Fitting an antibody Fv to a DUF551 domain-containing protein

The site on this DUF551 domain-containing protein mixes aromatic and aliphatic side chains with charged groups and exposed loop backbone. A binder has to cover the nonpolar surface while compensating any polar group that it separates from water.

The target sequence is: MSDWQDIATAPLDGTEILLASIGQTFDGVPVPPRVTLGHYTVGDELLRDAGDCGGACRCPEYEEIEPFWMSWDGGFTDENPPTHWQPLPAPPTE

The starting Fv is: VH: QVQLVQSGAEVKKPGASVKVSCKASGYTFTDKNIHWVRQAPGQGLEWMGYIAPRYGAAKYNEKFKGKATMTSDTSASTAYMELSSLRSDDTAVYYCARIDGGTPGALGYWGQGTTVTVSS VL: DIVMTQSPSTLSASVGDRVTITCKASQSILDYLAWYQQKPGKAPKLLISDASTLQSGVPSRFSGSGSGTEFTLTISSLQPDDFATYFCQQAITKPMTFGQGTKLEIK

Co-folded model of the target and the binder:
């Protein structure tokens, strides 16, 4: 199997993985390929802080949000989603 | 062009808190995360975490959980980092930075830095 | 955490010299390594991403190479403006980590 897999096979359980966006265009202009660390959001990550809690509490000031690919750079959107993934490199063994 | 402008230097006593701001311009603020990196005097660089303004969500280096709180105000295109229960070893320059779209995590845009000095 | 180890810690050189700085990662980071230049009192400046991709506005005398665990930054003909501290950085895993730095000093 190549190092990169189709995003459709990616874990959706919050596992940290490498995400790639390859072959994308935006308004007819090619978007450069990019790779970043990320994960599919789960649990408390689906609650956006709408008040002064700073994300530290589960109070009425929170808004529910749809799951998304949370990435290191913040560059994935519905219009430019990740297309491929691979697991993080394994730690060294003896 | 992309610019990150930080709030001014702070002198604080142990036990206090400080909130550093990072105002972004030259791009759509909610499209990119703002990272925070510290540099203690004469030391290297240490990644602290990021705020994702699009989602109001932050991720932290485990070392700084409970010390740092990262937030943003999308109407002001500004990211914030608050440090609580300051100690003398929190003395450092704190930078905000943004990834330049390289792979992964290449920080192409940096604020000018905010010096926080904690002394008794 | 991935430990990034730079060598040498300090490098003395003259204008016109070719200099090489090495960065070693404690595990494979593929080619996802960045190099930064930092001058006293200033924020770091990104020079190279993806081990070898020169950033816009960075002079062509800078080059990067390597993959896996060992990487180098080369300055082909040192200029006065190049005396600074250089950092490598991986961002393939959380937390993002930087090398300890290499201070390049005038001989």
């Amino acid at each position: 199997m190549s190092d990169w897999q189709d995003i459709a096979t990616a874990p959706l359980d919050g596992t940290e993985i490498l995400l790639a966006s390859i072959g994308q265009t935006f308004d007819g202009v090619p978007v450069p390929p990019r790779v970043t660390l990320g994960h599919y959001t789960v649990g408390d990550e689906l609650l956006r802080d709408a008040g002064d809690c700073g994300g530290a509490c589960r109070c009425p000031e929170y808004e529910e949000i749809e799951p998304f690919w949370m990435s290191w750079d913040g560059g994935f959107t519905d219009e430019n989603p990740p297309t491929h993934w691979q697991p993080l490199p394994a730690p060294p063994t003896e | 062009q992309v610019q990150l402008v930080q709030s001014g230097a702070e002198v604080k006593k142990p036990g206090a808190s400080v909130k550093v701001s990072c105002k972004a311009s030259g791009y759509t603020f909610t499209d990119k995360n703002i990272h925070w990196v510290r540099q203690a005097p004469g030391q290297g660089l240490e990644w602290m975490g990021y705020i994702a303004p699009r989602y109001g969500a932050a991720k932290y280096n485990e070392k700084f959980k409970g010390k740092a709180t990262m937030t943003s105000d999308t109407s002001a295109s500004t990211a914030y980092m608050e440090l609580s229960s300051l100690r003398s070893d929190d003395t450092a320059v704190y930078y905000c930075a943004r990834i330049d779209g390289g792979t992964p995590g290449a920080l192409g845009y940096w604020g000018q830095g905010t010096t926080v000095t904690v002394s008794s | 955490d991935i430990v990034m180890t730079q060598s040498p810690s300090t490098l003395s050189a003259s204008v016109g010299d070719r200099v090489t700085i090495t960065c070693k990662a404690s595990q494979s980071i593929l080619d996802y390594l960045a190099w930064y230049q930092q001058k006293p009192g200033k924020a770091p400046k990104l020079l190279i991403s993806d081990a070898s991709t020169l950033q816009s506005g960075v002079p062509s005398r800078f080059s990067g190479s390597g993959s896996g665990t060992e990487f180098t930054l080369t300055i082909s003909s040192l200029q006065p403006d190049d005396f600074a501290t250089y950092f490598c950085q991986q961002a393939i895993t959380k937390p993002m980590t930087f090398g300890q730095g290499t201070k390049l000093e005038i001989k």

All structures and changes in binding here come from computation, not measurement. Numbering is sequential along each chain; binder residues are marked VH or VL, and unmarked residues belong to the target.

In the starting model, both antibody chains surround the target's loop residue W72. VH also covers F68 and M70, while VL reaches L18, L88 and P89. Each trial alters the template, meaning the best design so far, and is compared with it.

In the first trial, VH D31L and VH H35V send predicted binding sharply down. VH D31 only grazes D73 through G75, whereas VH H35 lies against W72 and hydrogen-bonds to its backbone. The variant has no reliable pose, but the lost histidine is the likelier cause, since a valine side chain cannot make that bond.

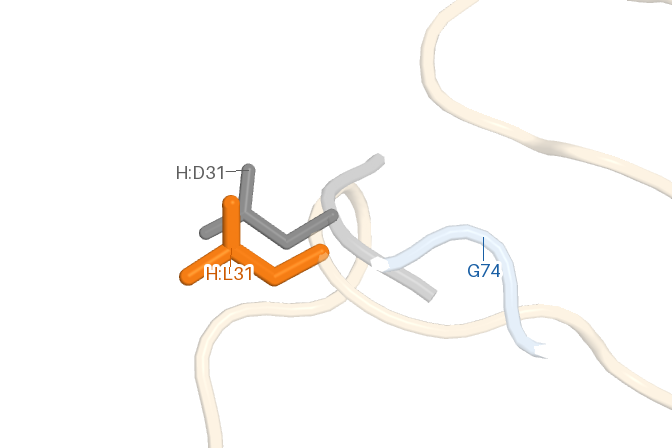
VH D31L near G74, with the old side chain gray, the new one orange and the target blue. Each close-up shows one of several predicted models, with close polar atoms joined by dashes; the text goes by what most predictions agree on, which may be fewer bonds.

Next comes VL A91R: it is predicted to bind far worse. The small alanine sits against W72, and with arginine no dependable complex emerges. There is probably too little room for a long, charged side chain.

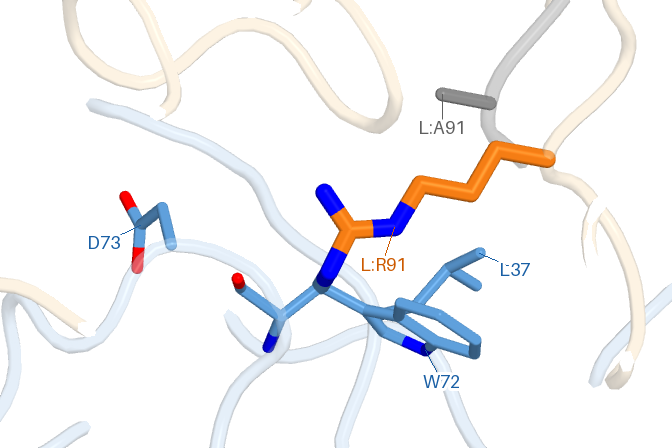
VL A91R beside L37, W72 and D73.

With VL Y32R and VL P95V, computed binding trails the template badly. The tyrosine rests on V35 and the proline brushes W72, but the variant's placement is uncertain. Either charge beside nonpolar V35 or loss of the proline's backbone constraint could be responsible.

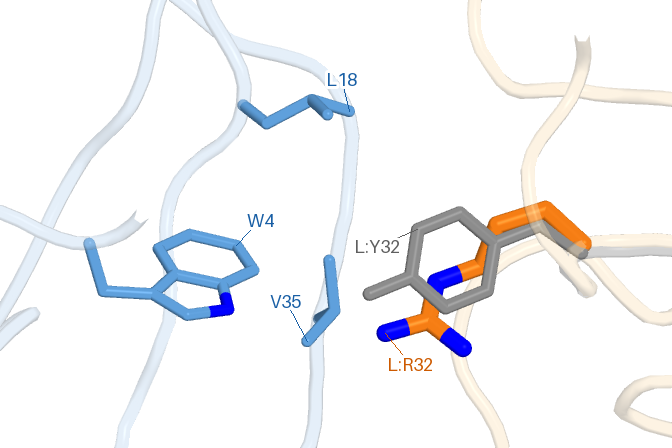
VL Y32R, overlaid on the template's pose, with W4, L18 and V35.

If we make VH A57L and VL A91G, predicted binding goes up. Leucine keeps the alanine's contact with M70 and extends to E45, while glycine gives up packing against W72. A like-charge approach between VH K32 and R34 also disappears. Fuller packing plausibly helps, though neither change is tested alone. Both enter the template.

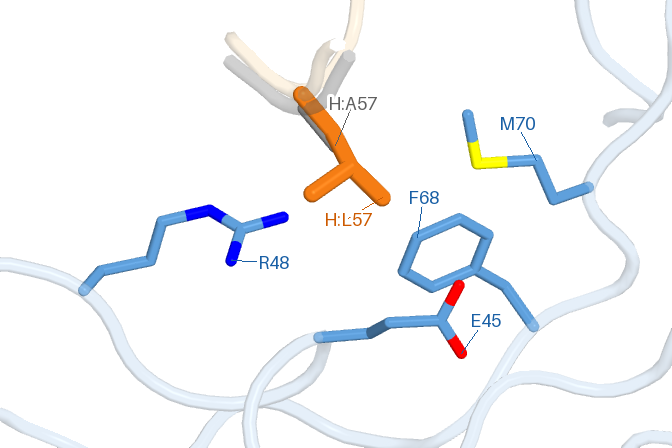
VH A57L among E45, R48, F68 and M70.

Now take VH N33S with VH Y55Q: this variant is expected to bind much worse and has no trustworthy pose. In the template, VH N33 hydrogen-bonds to the backbone of S71, W72 and D73. VH Y55 lies on F68, with a backbone hydrogen bond to R48. Serine may be too short to maintain the asparagine's network.

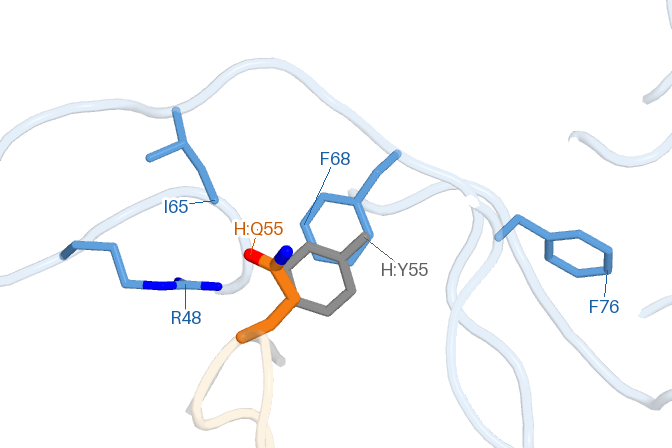
VH Y55Q, overlaid on the template's pose, with R48, I65, F68 and F76.

Modelled binding with VH H35T and VL K94W falls far behind the template. Both original residues touch W72, and their replacements cannot be placed with confidence. The histidine's hydrogen bond is again a suspect, although the bulky tryptophan may also crowd the site.

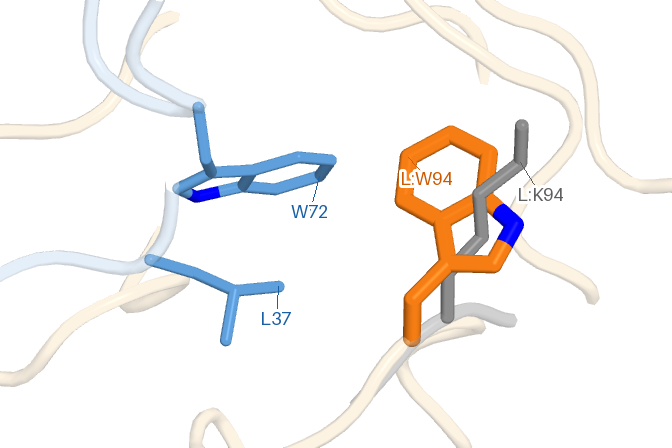
VL K94W near L37 and W72.

Introduce VH P104K and VL Y32F, and predicted binding rises. Lysine retains the proline's contact with V35 but releases T36. Phenylalanine settles onto L18 and V35, which the tyrosine only skims in this template. Removing the hydroxyl may suit that nonpolar patch, but the gain belongs to the pair, and both are carried forward.

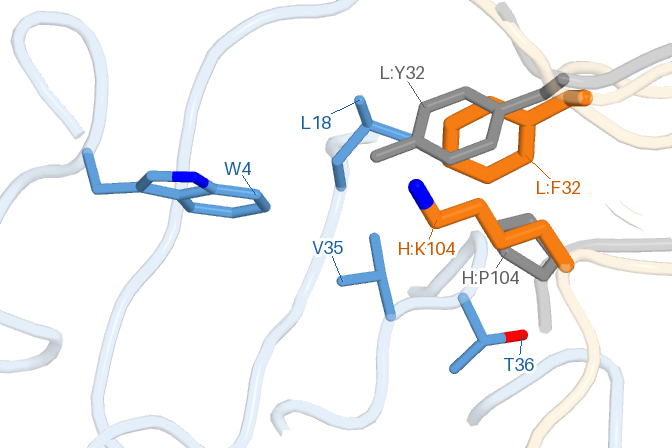
VL Y32F and VH P104K with W4, L18, V35 and T36.

Consider VH R54L with VH T103P: the prediction is weaker binding. VH position 54 trades a glancing contact with T77 for one with R48, and VH position 103 stays at the fringe of V35. These contacts do not explain the decline, especially as new polar contacts appear elsewhere.

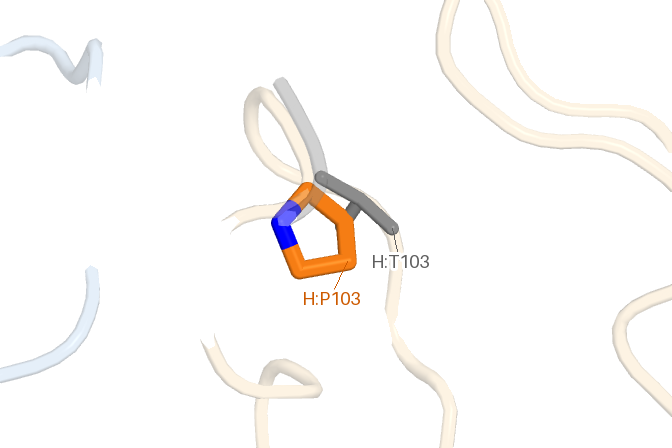
VH T103P, with no target residue near enough to draw.

For VH Y50K with VH Y55I, computed binding lies far below the template's, and no convincing pose forms. VH Y50 covers M70 and W72, and VH Y55 covers F68. Removing both rings while adding a charge probably leaves this nonpolar surface poorly matched.

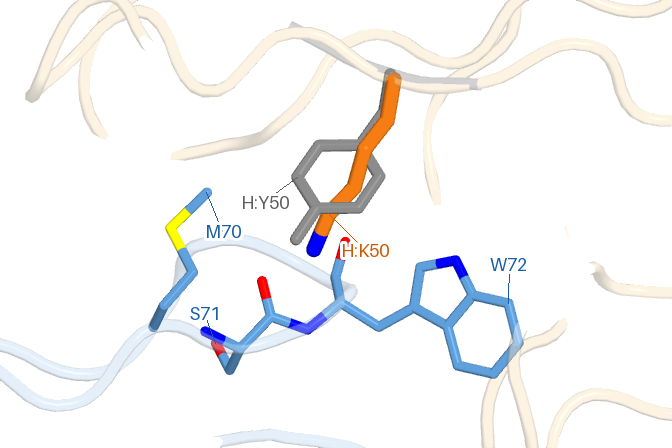
VH Y50K, overlaid on the template's pose, with M70, S71 and W72.

If VH Y55Q is paired with VL T93F, predicted binding stays about level, so the template stands. Glutamine still meets F68 but loses the backbone bond to R48, while phenylalanine adds P89 to the threonine's contact with L88. Unless these effects cancel, glutamine is tolerated, which points toward VH N33S as the trouble in the fifth trial.

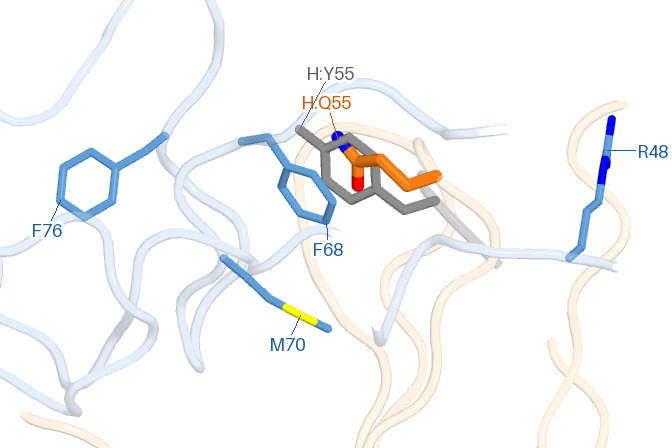
VH Y55Q among R48, F68, M70 and F76.

The next trial combines VH K104P and VL K94M: it yields weaker predicted binding. The restored proline regains T36 alongside V35. Methionine lies against W72 but cannot form the salt bridge that VL K94 now makes with E16. Losing that charge pair is a plausible cost, though the reversion may contribute.

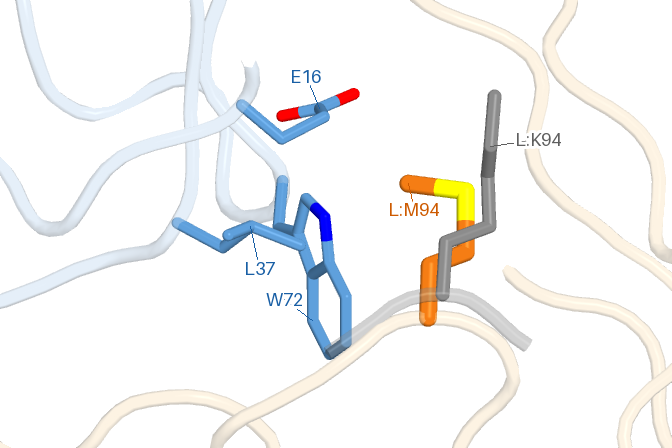
VL K94M with E16, L37 and W72.

Expected binding with VL S28L and VL I92M resembles that of the template, and neither is kept. Leucine turns a faint contact with P89 into a firm one, while methionine holds P89 but loses the isoleucine's contact with L18. Gain and loss may offset each other.

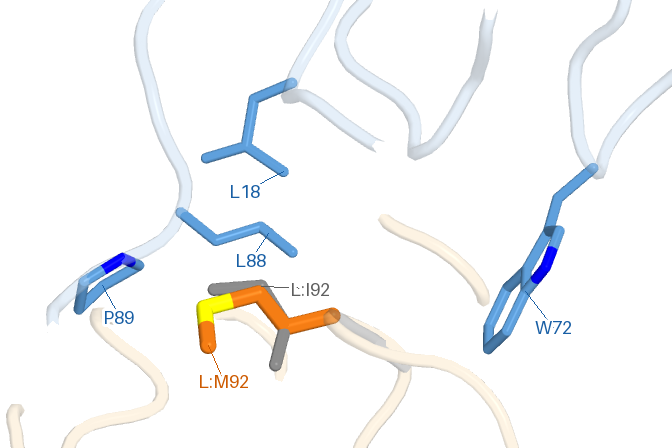
VL I92M near L18, W72, L88 and P89.

Make VH A52F alone, and modelled binding goes up. Alanine reaches only M70, whereas phenylalanine spans F68, M70, G74 and G75. Glycines leave backbone accessible to a flat ring, which probably fills vacant space here. VH K32 also gains a salt bridge with D73. This change earns its own credit and joins the template.

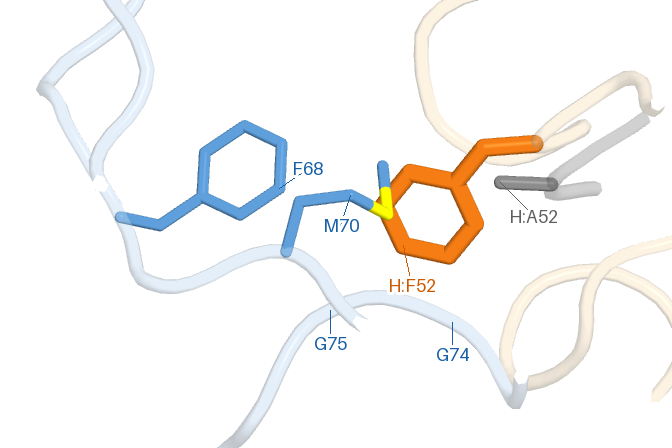
VH A52F with F68, M70, G74 and G75.

Turn to VH K104V with VL K94L: the variant is predicted to bind far worse. Valine keeps V35 and adds L37, while leucine keeps W72 but forfeits the E16 salt bridge. VH H35 and VH W47 also lose their packing against W72, suggesting that the disturbance spreads into the core.

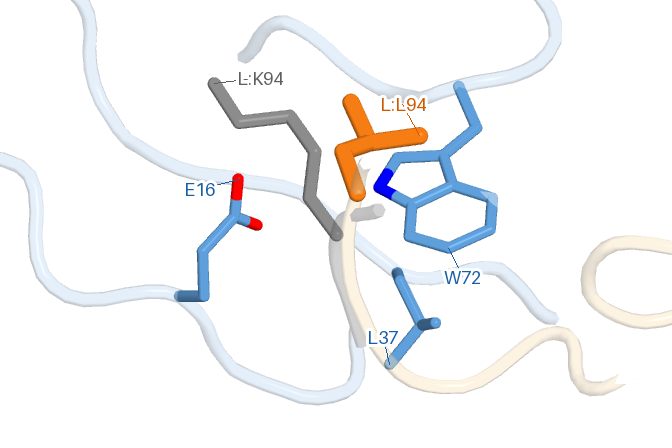
VL K94L beside E16, L37 and W72.

With VH Y55K and VL K94M, computed binding trails the template. The new lysine retains I65 and F68 but lacks the tyrosine's packing against R48. Methionine preserves the W72 contact without engaging E16, and the bridge from VH K32 to D73 also breaks. The lost charge pairs may account for the decline.

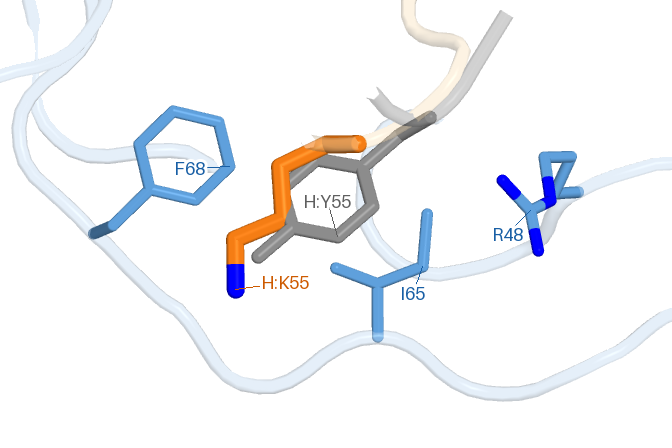
VH Y55K with R48, I65 and F68.

If we make VL L30I, predicted binding hardly moves, and the template is retained. Both isomers rest on P89, which apparently accepts either shape. The backbone bond between VH N33 and D73 disappears without evident cost.

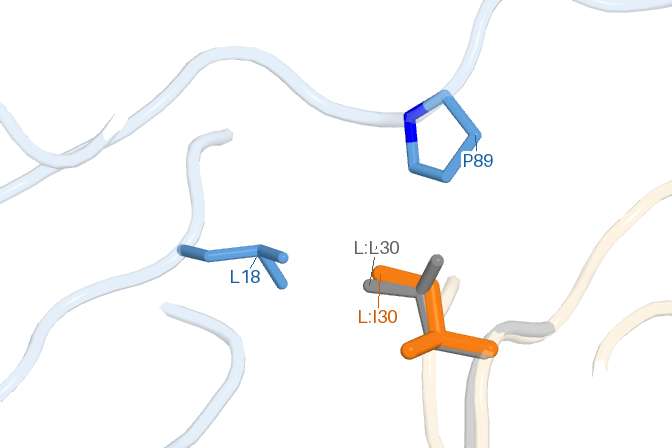
VL L30I near L18 and P89.

Take VH Y50F with VL K94I: predicted binding is much weaker. Phenylalanine preserves the contacts with M70 and W72. Isoleucine touches L37 and W72 but abandons E16. The missing salt bridge is again the likely cause, although a role for the tyrosine hydroxyl cannot be excluded.

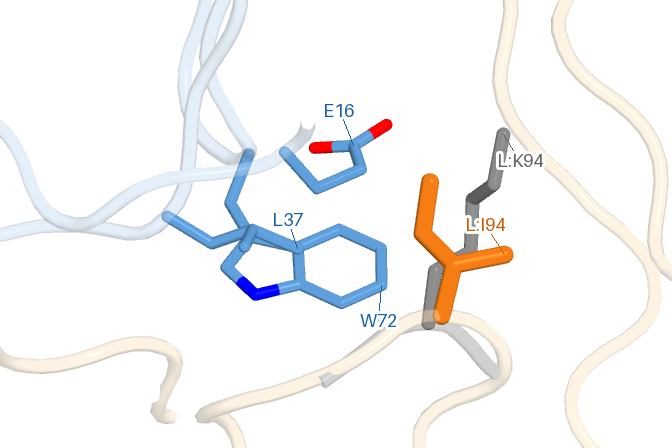
VL K94I with E16, L37 and W72.

The best design carries VH A52F, VH A57L, VH P104K, VL Y32F and VL A91G, and is predicted to bind far better than the start. Its sequence is: VH: QVQLVQSGAEVKKPGASVKVSCKASGYTFTDKNIHWVRQAPGQGLEWMGYIFPRYGLAKYNEKFKGKATMTSDTSASTAYMELSSLRSDDTAVYYCARIDGGTKGALGYWGQGTTVTVSS VL: DIVMTQSPSTLSASVGDRVTITCKASQSILDFLAWYQQKPGKAPKLLISDASTLQSGVPSRFSGSGSGTEFTLTISSLQPDDFATYFCQQGITKPMTFGQGTKLEIK

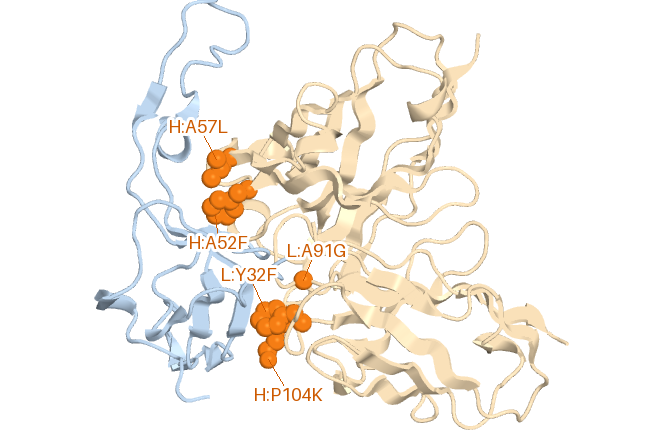
The final complex, with the target pale blue, the binder pale orange and side chains that differ from the start as orange spheres.

The predictions favor a binder that encloses W72 and satisfies the backbone around it. VH N33 and VH H35 supply hydrogen bonds, while VH W47, VH Y50, VH I99 and VL M96 supply nonpolar walls. Beside this core, the clearest preference is for an aromatic ring at VH position 52. Paired changes also support leucine at VH position 57 over M70, phenylalanine at VL position 32 over L18 and V35, and lysine at VH position 104. Lysines at VH positions 32 and 59 and VL position 94 pair with D73, E45 and E16, respectively.

The same predictions favor keeping VL position 91 small and argue against removing the core's hydrogen-bonding side chains or putting charges in place of the rings at VH position 50 and VL position 32. Every nonpolar replacement of VL K94 fares worse, although each comes with another change. Nonpolar swaps near L88 and P89 make little difference, so the favored design adds packing around F68 and M70 while keeping its polar partners in place.